# Nanobody substitutions against a plasmid maintenance system killer protein

The target is a bacterial plasmid maintenance system killer protein.

Target sequence: MIRSFIDKDAEKIWLGERSRRLPADIQLVARRKLRMLNAAAHLDDLRIPPANRLEALKGQQRGQYSIRINDQWRICFRWMEGDVVQVEIVDYH

Starting nanobody, numbered sequentially along the chain: EVQLVESGGGVVQPGGSLRLSCAASGFTLSSYILYWYRQAAGIERELIASIFPGGSTNYVDSVKGRFTISRDNSENTMYLQMNSLRAEDTGLYYCAALYFGDDDPVVEYWGQGTLVTVSS

Predicted structure:
Amino acid sequence: MIRSFIDKDAEKIWLGERSRRLPADIQLVARRKLRMLNAAAHLDDLRIPPANRLEALKGQQRGQYSIRINDQWRICFRWMEGDVVQVEIVDYH
Amino acid sequence: EVQLVESGGGVVQPGGSLRLSCAASGFTLSSYILYWYRQAAGIERELIASIFPGGSTNYVDSVKGRFTISRDNSENTMYLQMNSLRAEDTGLYYCAALYFGDDDPVVEYWGQGTLVTVSS
Repeated sequence: MIRSFIDKDAEKIWLGERSRRLPADIQLVARRKLRMLNAAAHLDDLRIPPANRLEALKGQQRGQYSIRINDQWRICFRWMEGDVVQVEIVDYH
Repeated sequence: EVQLVESGGGVVQPGGSLRLSCAASGFTLSSYILYWYRQAAGIERELIASIFPGGSTNYVDSVKGRFTISRDNSENTMYLQMNSLRAEDTGLYYCAALYFGDDDPVVEYWGQGTLVTVSS
């Protein structure tokens, strides 16, 4: 279950609100990916679909994971025993 | 024509059981992530149970141990078995199906809902 956000725009999308800072064309996809993230029981559930490209992050983001929205945007989060925390939508440009 | 149709709602006493069905037509459920959502009066619609194509299931704490989600691909139907029902389980129950192909999930279907009332 999603327990927290560190990104107000990601939280707005989760609550069904429109973000003014994020591109309009990713917000529906982002909400659907957040629903999947909230519903997952195991981290490996997020490898379906393969296009999520579930990734363990490195460096300063060590301990975080990401799933892909598109070529530019990702959802980053921490996985804690079935819970998802510190969710944010990140520009990977 | 693509549809999800919920059935099996009704009035039941506390401690009772119901089985909800979500029948799909116009598409095949087997490749979809499937959800049950619940909406009580004055509250936002909430996820209560999920089942992934690989068979992985998840539940919110309030229904864990009382509700069971399942999928029957031969009947193209998802079920929610609800046991030990409580007054707080009263609400409109929706099924949903999501398919993710590439990074652009283009298919999301919702049912119209089936009403469950738990009352003495």

Nothing here has been measured: all structures and effects on binding are a model's predictions.

## Design 1

Problem: How does the starting nanobody fare with N58→V, Y59→L, D103→T and E108→S?

Solution: Predicted binding is much weaker, with no reliable bound structure. The substitutions remove side chains that hydrogen-bond to the target's A39 and A40 backbone (N58) and form salt bridges with its R68 (D103), R32 and R35 (E108). Any of these losses could matter.

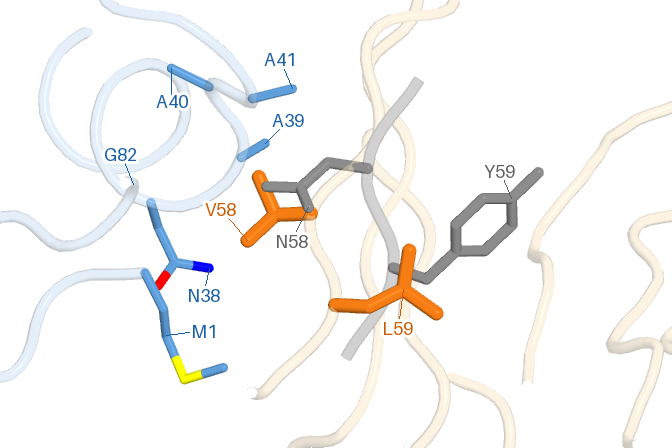
N58→V and Y59→L (old side chains gray, new orange) beside target M1, A39 and A40 (blue). Dashes in these pictures mark polar contacts in a single prediction; only those that persist from model to model count as bonds in the text.

## Design 2

Problem: What does D103→M do alone?

Solution: Predicted binding is essentially unchanged, and the starting design stays. Methionine only grazes target A51 and R68, so this CDR3 position's salt bridge to R68 appears dispensable.

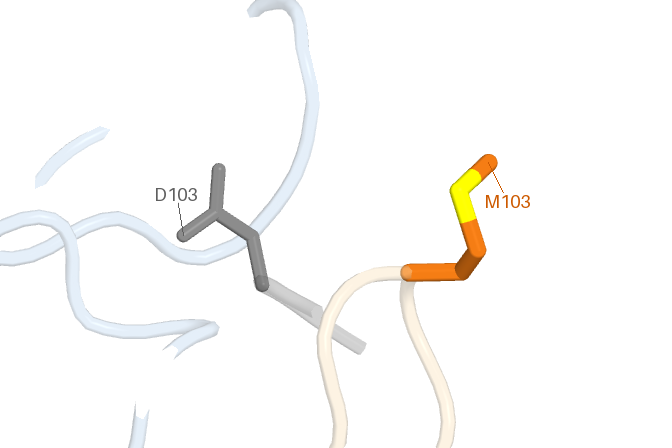
D103→M, with the old binder overlaid on the new pose.

## Design 3

Problem: What follows from F52→W in CDR2?

Solution: It comes out behind in the prediction. F52 rests against target M36, A39, A40 and D45. The tryptophan variant cannot be placed confidently, perhaps because its larger ring fits less easily.

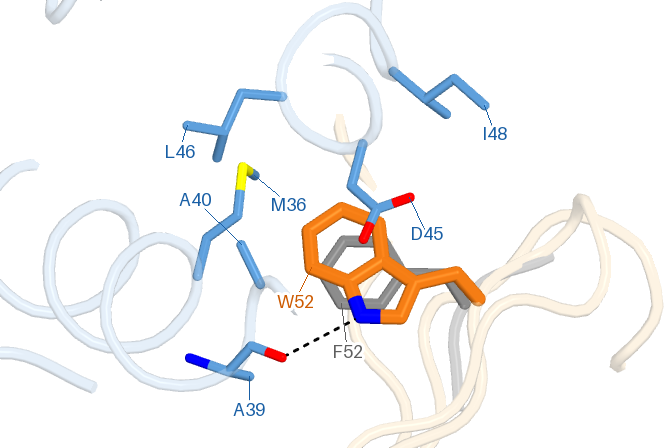
F52→W beside target M36, A39, A40 and D45.

## Design 4

Problem: How do S50→I, F52→V and D103→P fare together?

Solution: They fall far behind in the prediction, leaving the pose uncertain. Isoleucine cannot reproduce S50's hydrogen bond to the target's A39 backbone, valine offers less packing surface, and proline removes a charge. Their effects cannot be separated.

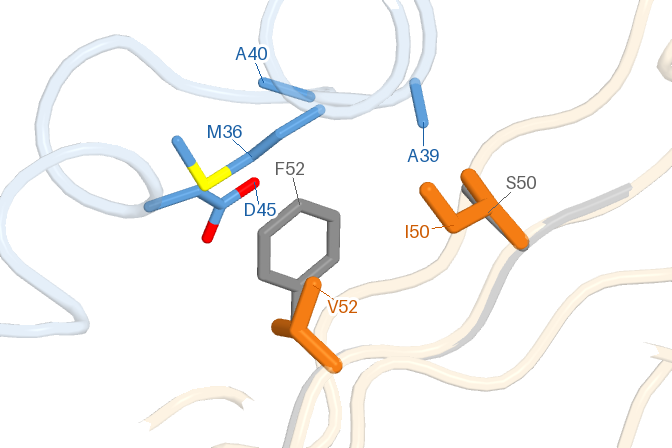
F52→V and S50→I overlaid on the earlier pose, near target M36 and A39.

## Design 5

Problem: What happens with F52→K, N58→M and Y59→F?

Solution: Modelled binding is much weaker, and no convincing complex forms. Lysine brings charge to the nonpolar patch around target M36, while methionine lacks N58's hydrogen-bonding amide. Either may contribute.

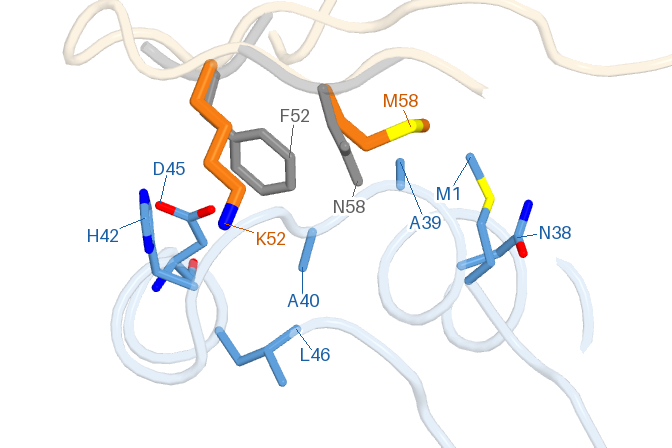
F52→K and N58→M overlaid on the earlier pose, near target A39, A40 and D45.

## Design 6

Problem: What is the effect of I33→Y, F52→K and D102→F?

Solution: Predicted binding weakens sharply, without a dependable pose. Binder I33 and F52 both touch target M36, so added bulk and charge may disrupt that packing. D102 only brushes target A51 beforehand.

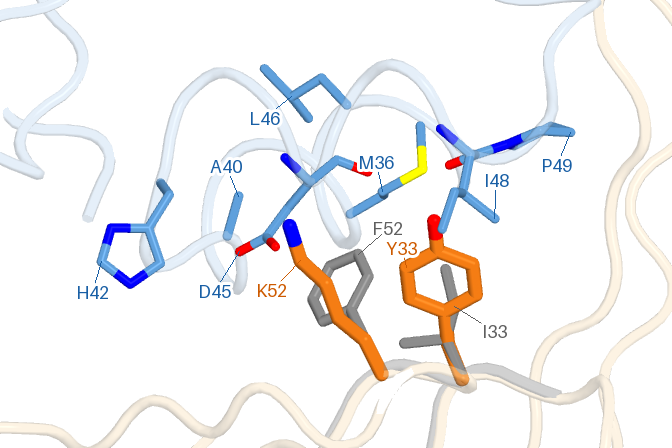
F52→K and I33→Y overlaid on the earlier pose, near target M36 and D45.

## Design 7

Problem: How does P105→Q in CDR3 compare?

Solution: Predicted binding is stronger, making this the best design so far. Proline's contact with target K33 disappears and glutamine finds no lasting partner, but binder D104 gains a salt bridge to target R68. Removing proline may let the loop rearrange.

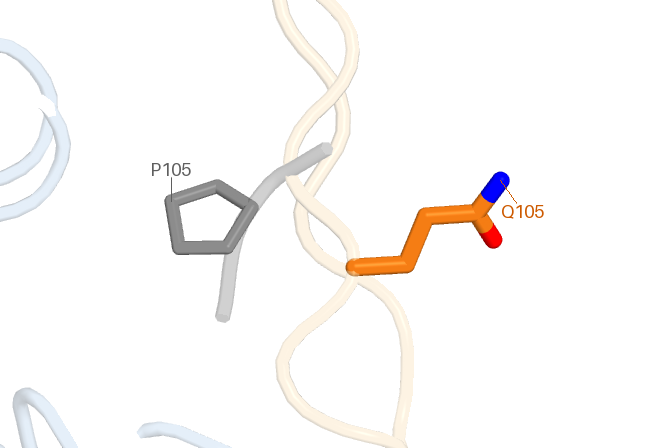
P105→Q, with the old binder overlaid on the new pose.

## Design 8

Problem: What do F52→V, G101→S and E108→D do to design 7?

Solution: They come out far ahead in the prediction and are carried forward. V52 touches only target A39, S101 skims the surface, and D108 retains salt bridges to target R32 and R35.

Binder S50 loses its hydrogen bond and L47 its contact with target A39. However, binder Y35 now packs against target R35 and hydrogen-bonds to its backbone, and binder Y37 also bonds to R35. Shorter side chains may let these tyrosines settle closer, though no substitution is isolated.

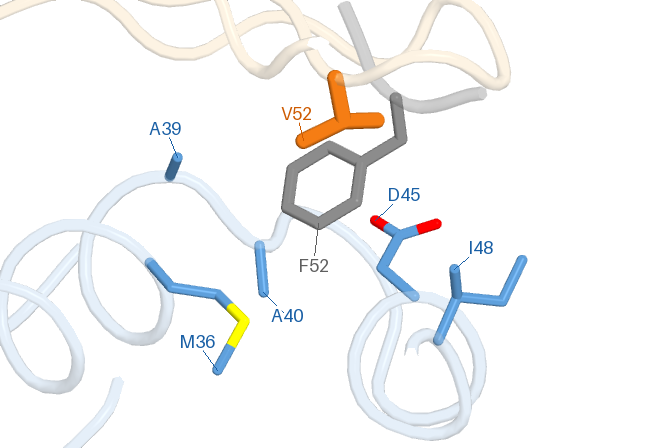
F52→V beside target M36, A39, A40 and D45.

## Design 9

Problem: How does design 8 respond to S56→T, F100→V, S101→Y and V106→E?

Solution: Predicted binding is much weaker, and the placement is unreliable. F100 spans target R32, K33, M36 and P49, while V106 lies against R32. Shrinking one and charging the other may undo this packing.

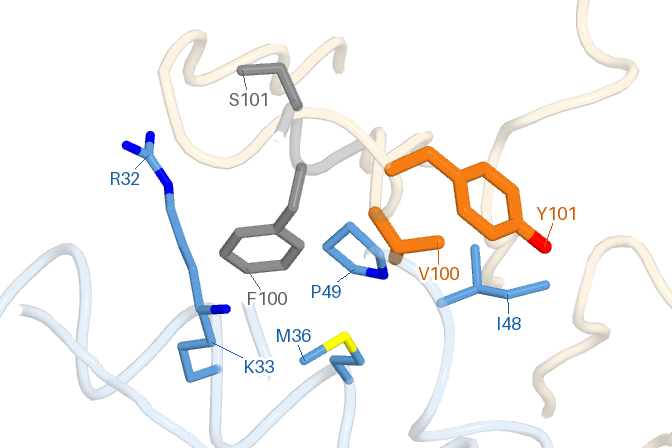
F100→V and S101→Y overlaid on the earlier pose, near target R32, K33, M36 and P49.

## Design 10

Problem: What does I33→L in CDR1 do?

Solution: It lands far behind in the prediction, with no trustworthy pose. I33 packs against target M36. Leucine is equally large and also nonpolar, so the branching of the side chain probably matters.

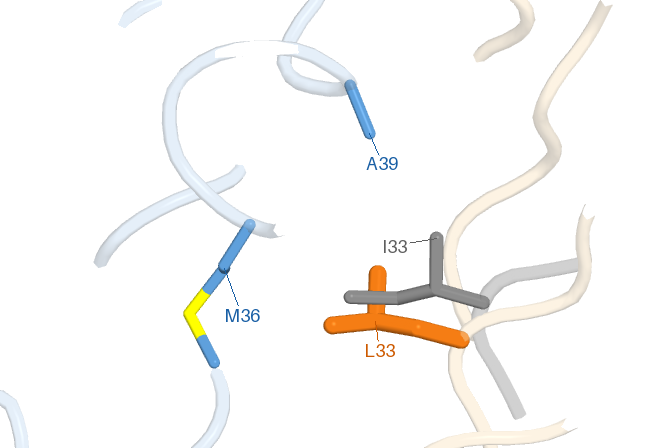
I33→L beside target M36 and A39.

## Design 11

Problem: What does Y32→F in CDR1 do?

Solution: The prediction is about level, and design 8 remains the best design so far. Neither ring contacts the target steadily, so the hydroxyl seems unimportant.

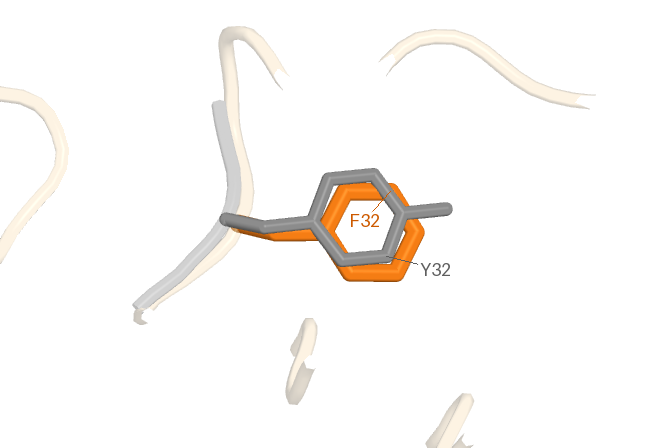
Y32→F, with no target residue near enough to draw.

## Design 12

Problem: How do L98→Y, F100→T, S101→V and V106→I fare?

Solution: Computed binding drops steeply, and the complex is uncertain. L98, F100 and V106 all lie against target R32. Reshaping this nonpolar cluster plausibly spoils its fit along the arginine's carbon chain.

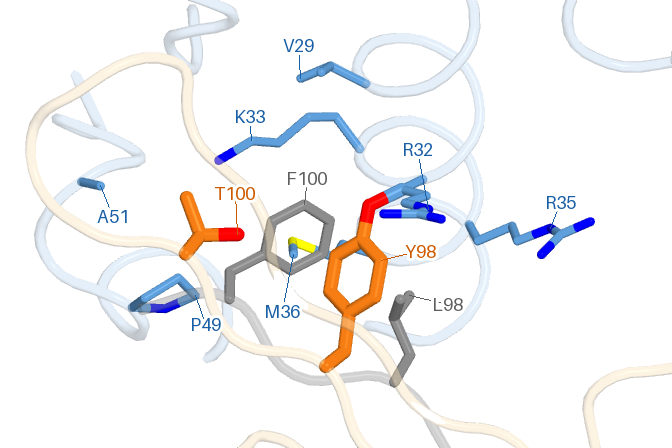
F100→T and L98→Y beside target R32, K33, R35 and M36.

## Design 13

Problem: What follows from V52→N?

Solution: Predicted binding is much weaker, with no settled pose. Valine meets the methyl group of target A39, where a polar amide would probably lack hydrogen-bond partners.

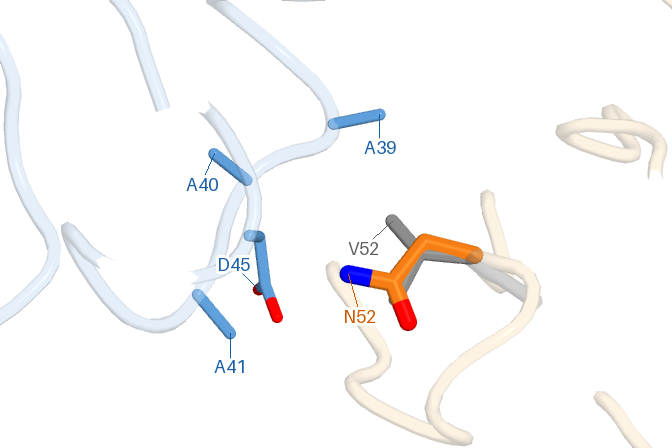
V52→N overlaid on the earlier pose, near target A39 and A40.

## Design 14

Problem: What happens with V52→F, S56→N, L98→D and S101→G?

Solution: The design trails far behind in the prediction. F52 regains its broad packing, N56 hydrogen-bonds to target D45, and D98 trades leucine's packing for a salt bridge to target R35. Binder Y35 and Y37 lose their hold on R35, which may outweigh the gains.

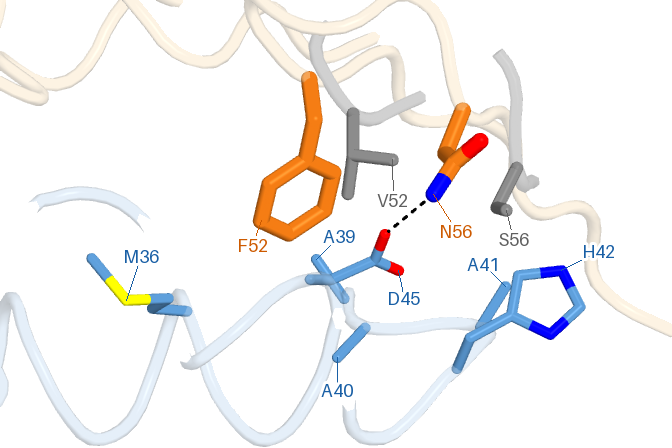
V52→F and S56→N beside target M36, A39, H42 and D45.

## Design 15

Problem: How does D102→V in CDR3 compare?

Solution: Modelled binding is far weaker, and no reliable pose emerges. In design 8, D102 sits against target P50 and hydrogen-bonds to the A51 backbone. Valine's side chain cannot make that bond, which may anchor the loop.

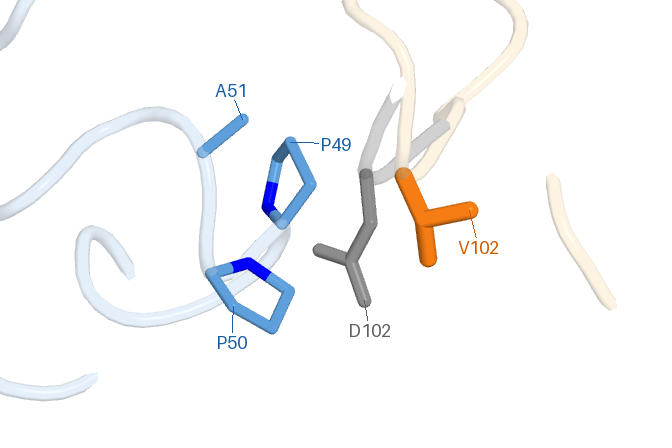
D102→V beside target P49, P50 and A51.

## Design 16

Problem: What is the effect of S31→K, Y32→F, S56→N and V107→A?

Solution: Predicted binding is stronger, and all four are kept. Where S56 only grazes target A41, H42 and D45, the longer N56 packs against them and hydrogen-bonds to D45. The other three make no steady target contact. N56 is a plausible contributor, but is not tested alone.

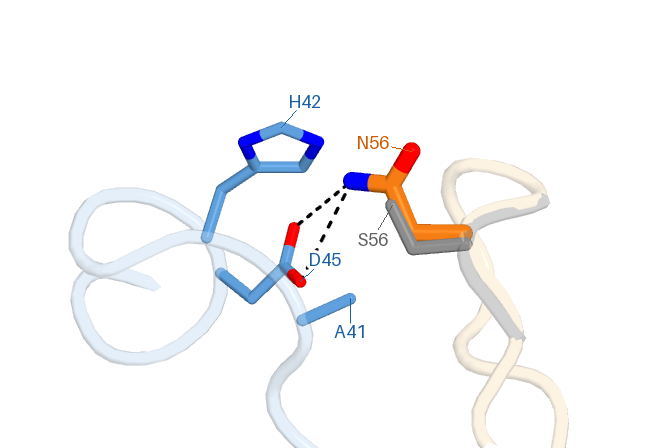
S56→N beside target A41, H42 and D45.

## Design 17

Problem: How does design 16 respond to L29→I, V52→W, N56→S and V106→L?

Solution: It falls far behind in the prediction. W52 and L106 add contacts, S56 keeps only a hydrogen bond to target D45, and I29 stays off the interface. As in design 14, a ring at binder position 52 accompanies loss of the tyrosine bonds to target R35, suggesting that bulk there displaces them.

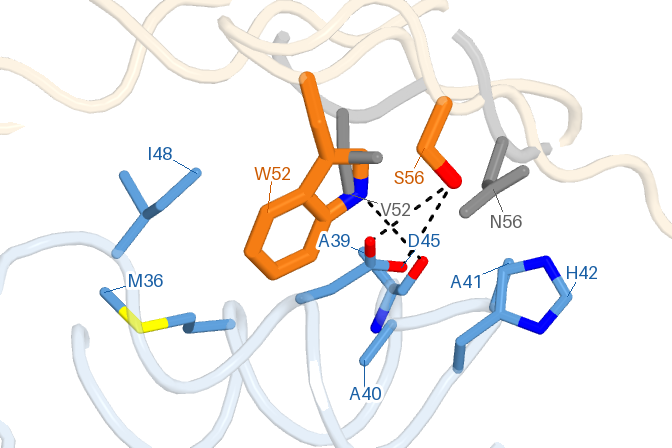
V52→W and N56→S beside target M36, A39, H42 and D45.

## Design 18

Problem: What do S50→K, N58→Y and S101→F do?

Solution: Predicted binding is much weaker, with the placement in doubt. S50 sits against target A39, and N58 hydrogen-bonds to the target backbone at N38, A39 and A40. Larger side chains may not fit this close approach.

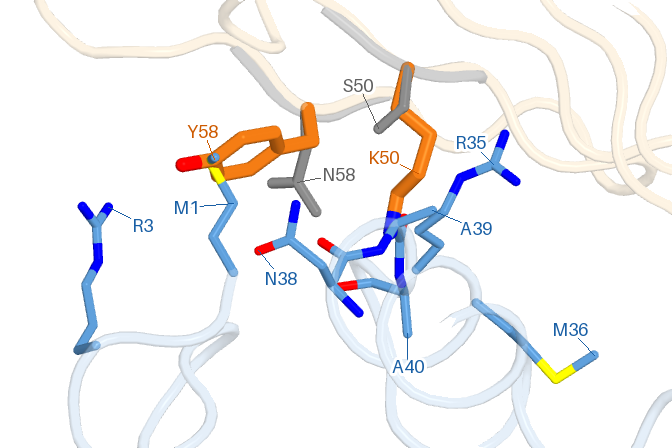
N58→Y and S50→K overlaid on the earlier pose, near target N38, A39 and A40.

## Design 19

Problem: What follows from F100→Y?

Solution: It comes out behind in the prediction. Tyrosine keeps contact with target R32, K33 and M36 but loses P49. Binder D102 loses its bond to target A51 and binder Y35 its contact with A39, although binder D61 gains a salt bridge to target R3. The added hydroxyl may shift the loop.

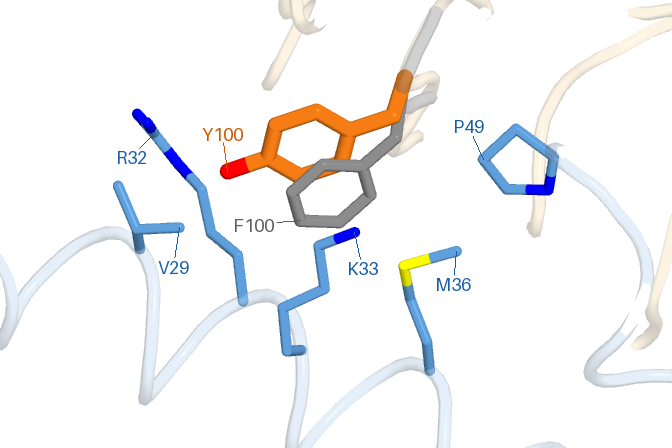
F100→Y beside target R32, K33, M36 and P49.

## What this target wants from a binder

Design 16 is the best overall, with predicted binding much stronger than at the start and a confidently modelled interface. It carries S31→K, Y32→F, F52→V, S56→N, G101→S, P105→Q, V107→A and E108→D.

Final sequence: EVQLVESGGGVVQPGGSLRLSCAASGFTLSKFILYWYRQAAGIERELIASIVPGGNTNYVDSVKGRFTISRDNSENTMYLQMNSLRAEDTGLYYCAALYFSDDDQVADYWGQGTLVTVSS

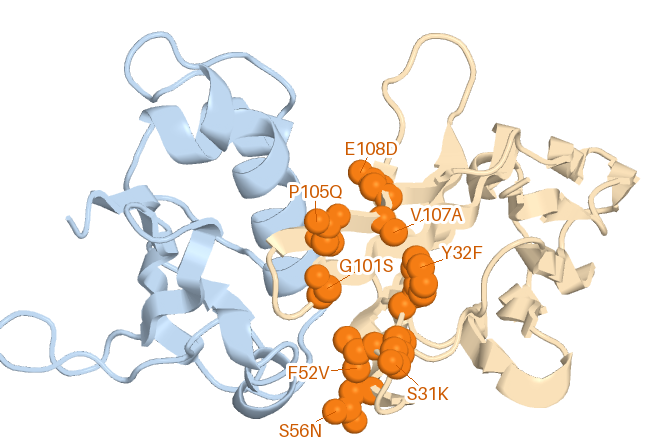
The final complex, with the target pale blue, the binder pale orange and side chains that differ from the start as orange spheres.

The predictions favor closely fitted nonpolar side chains along the target helix from R32 to A39. Binder I33 and F100 meet M36, L98 and V106 meet R32, and a compact V52 meets A39.

Polar contacts surround this packing in the favored design. Binder Y35 and Y37 hydrogen-bond to target R35, and acidic D108 pairs with target R32 and R35. Binder N58 and D102 bond to the target backbone, N56 reaches target D45, and D104 pairs with target R68.

The predictions argue against leucine at binder position 33, tryptophan or asparagine at 52, tyrosine at 100 and valine at 102. Bulk at 50 and 58 also looks unfavorable, though it is tested only in combinations. Extra contacts alone are a poor guide: both designs that add them while losing the tyrosine bonds to target R35 have much weaker predicted binding.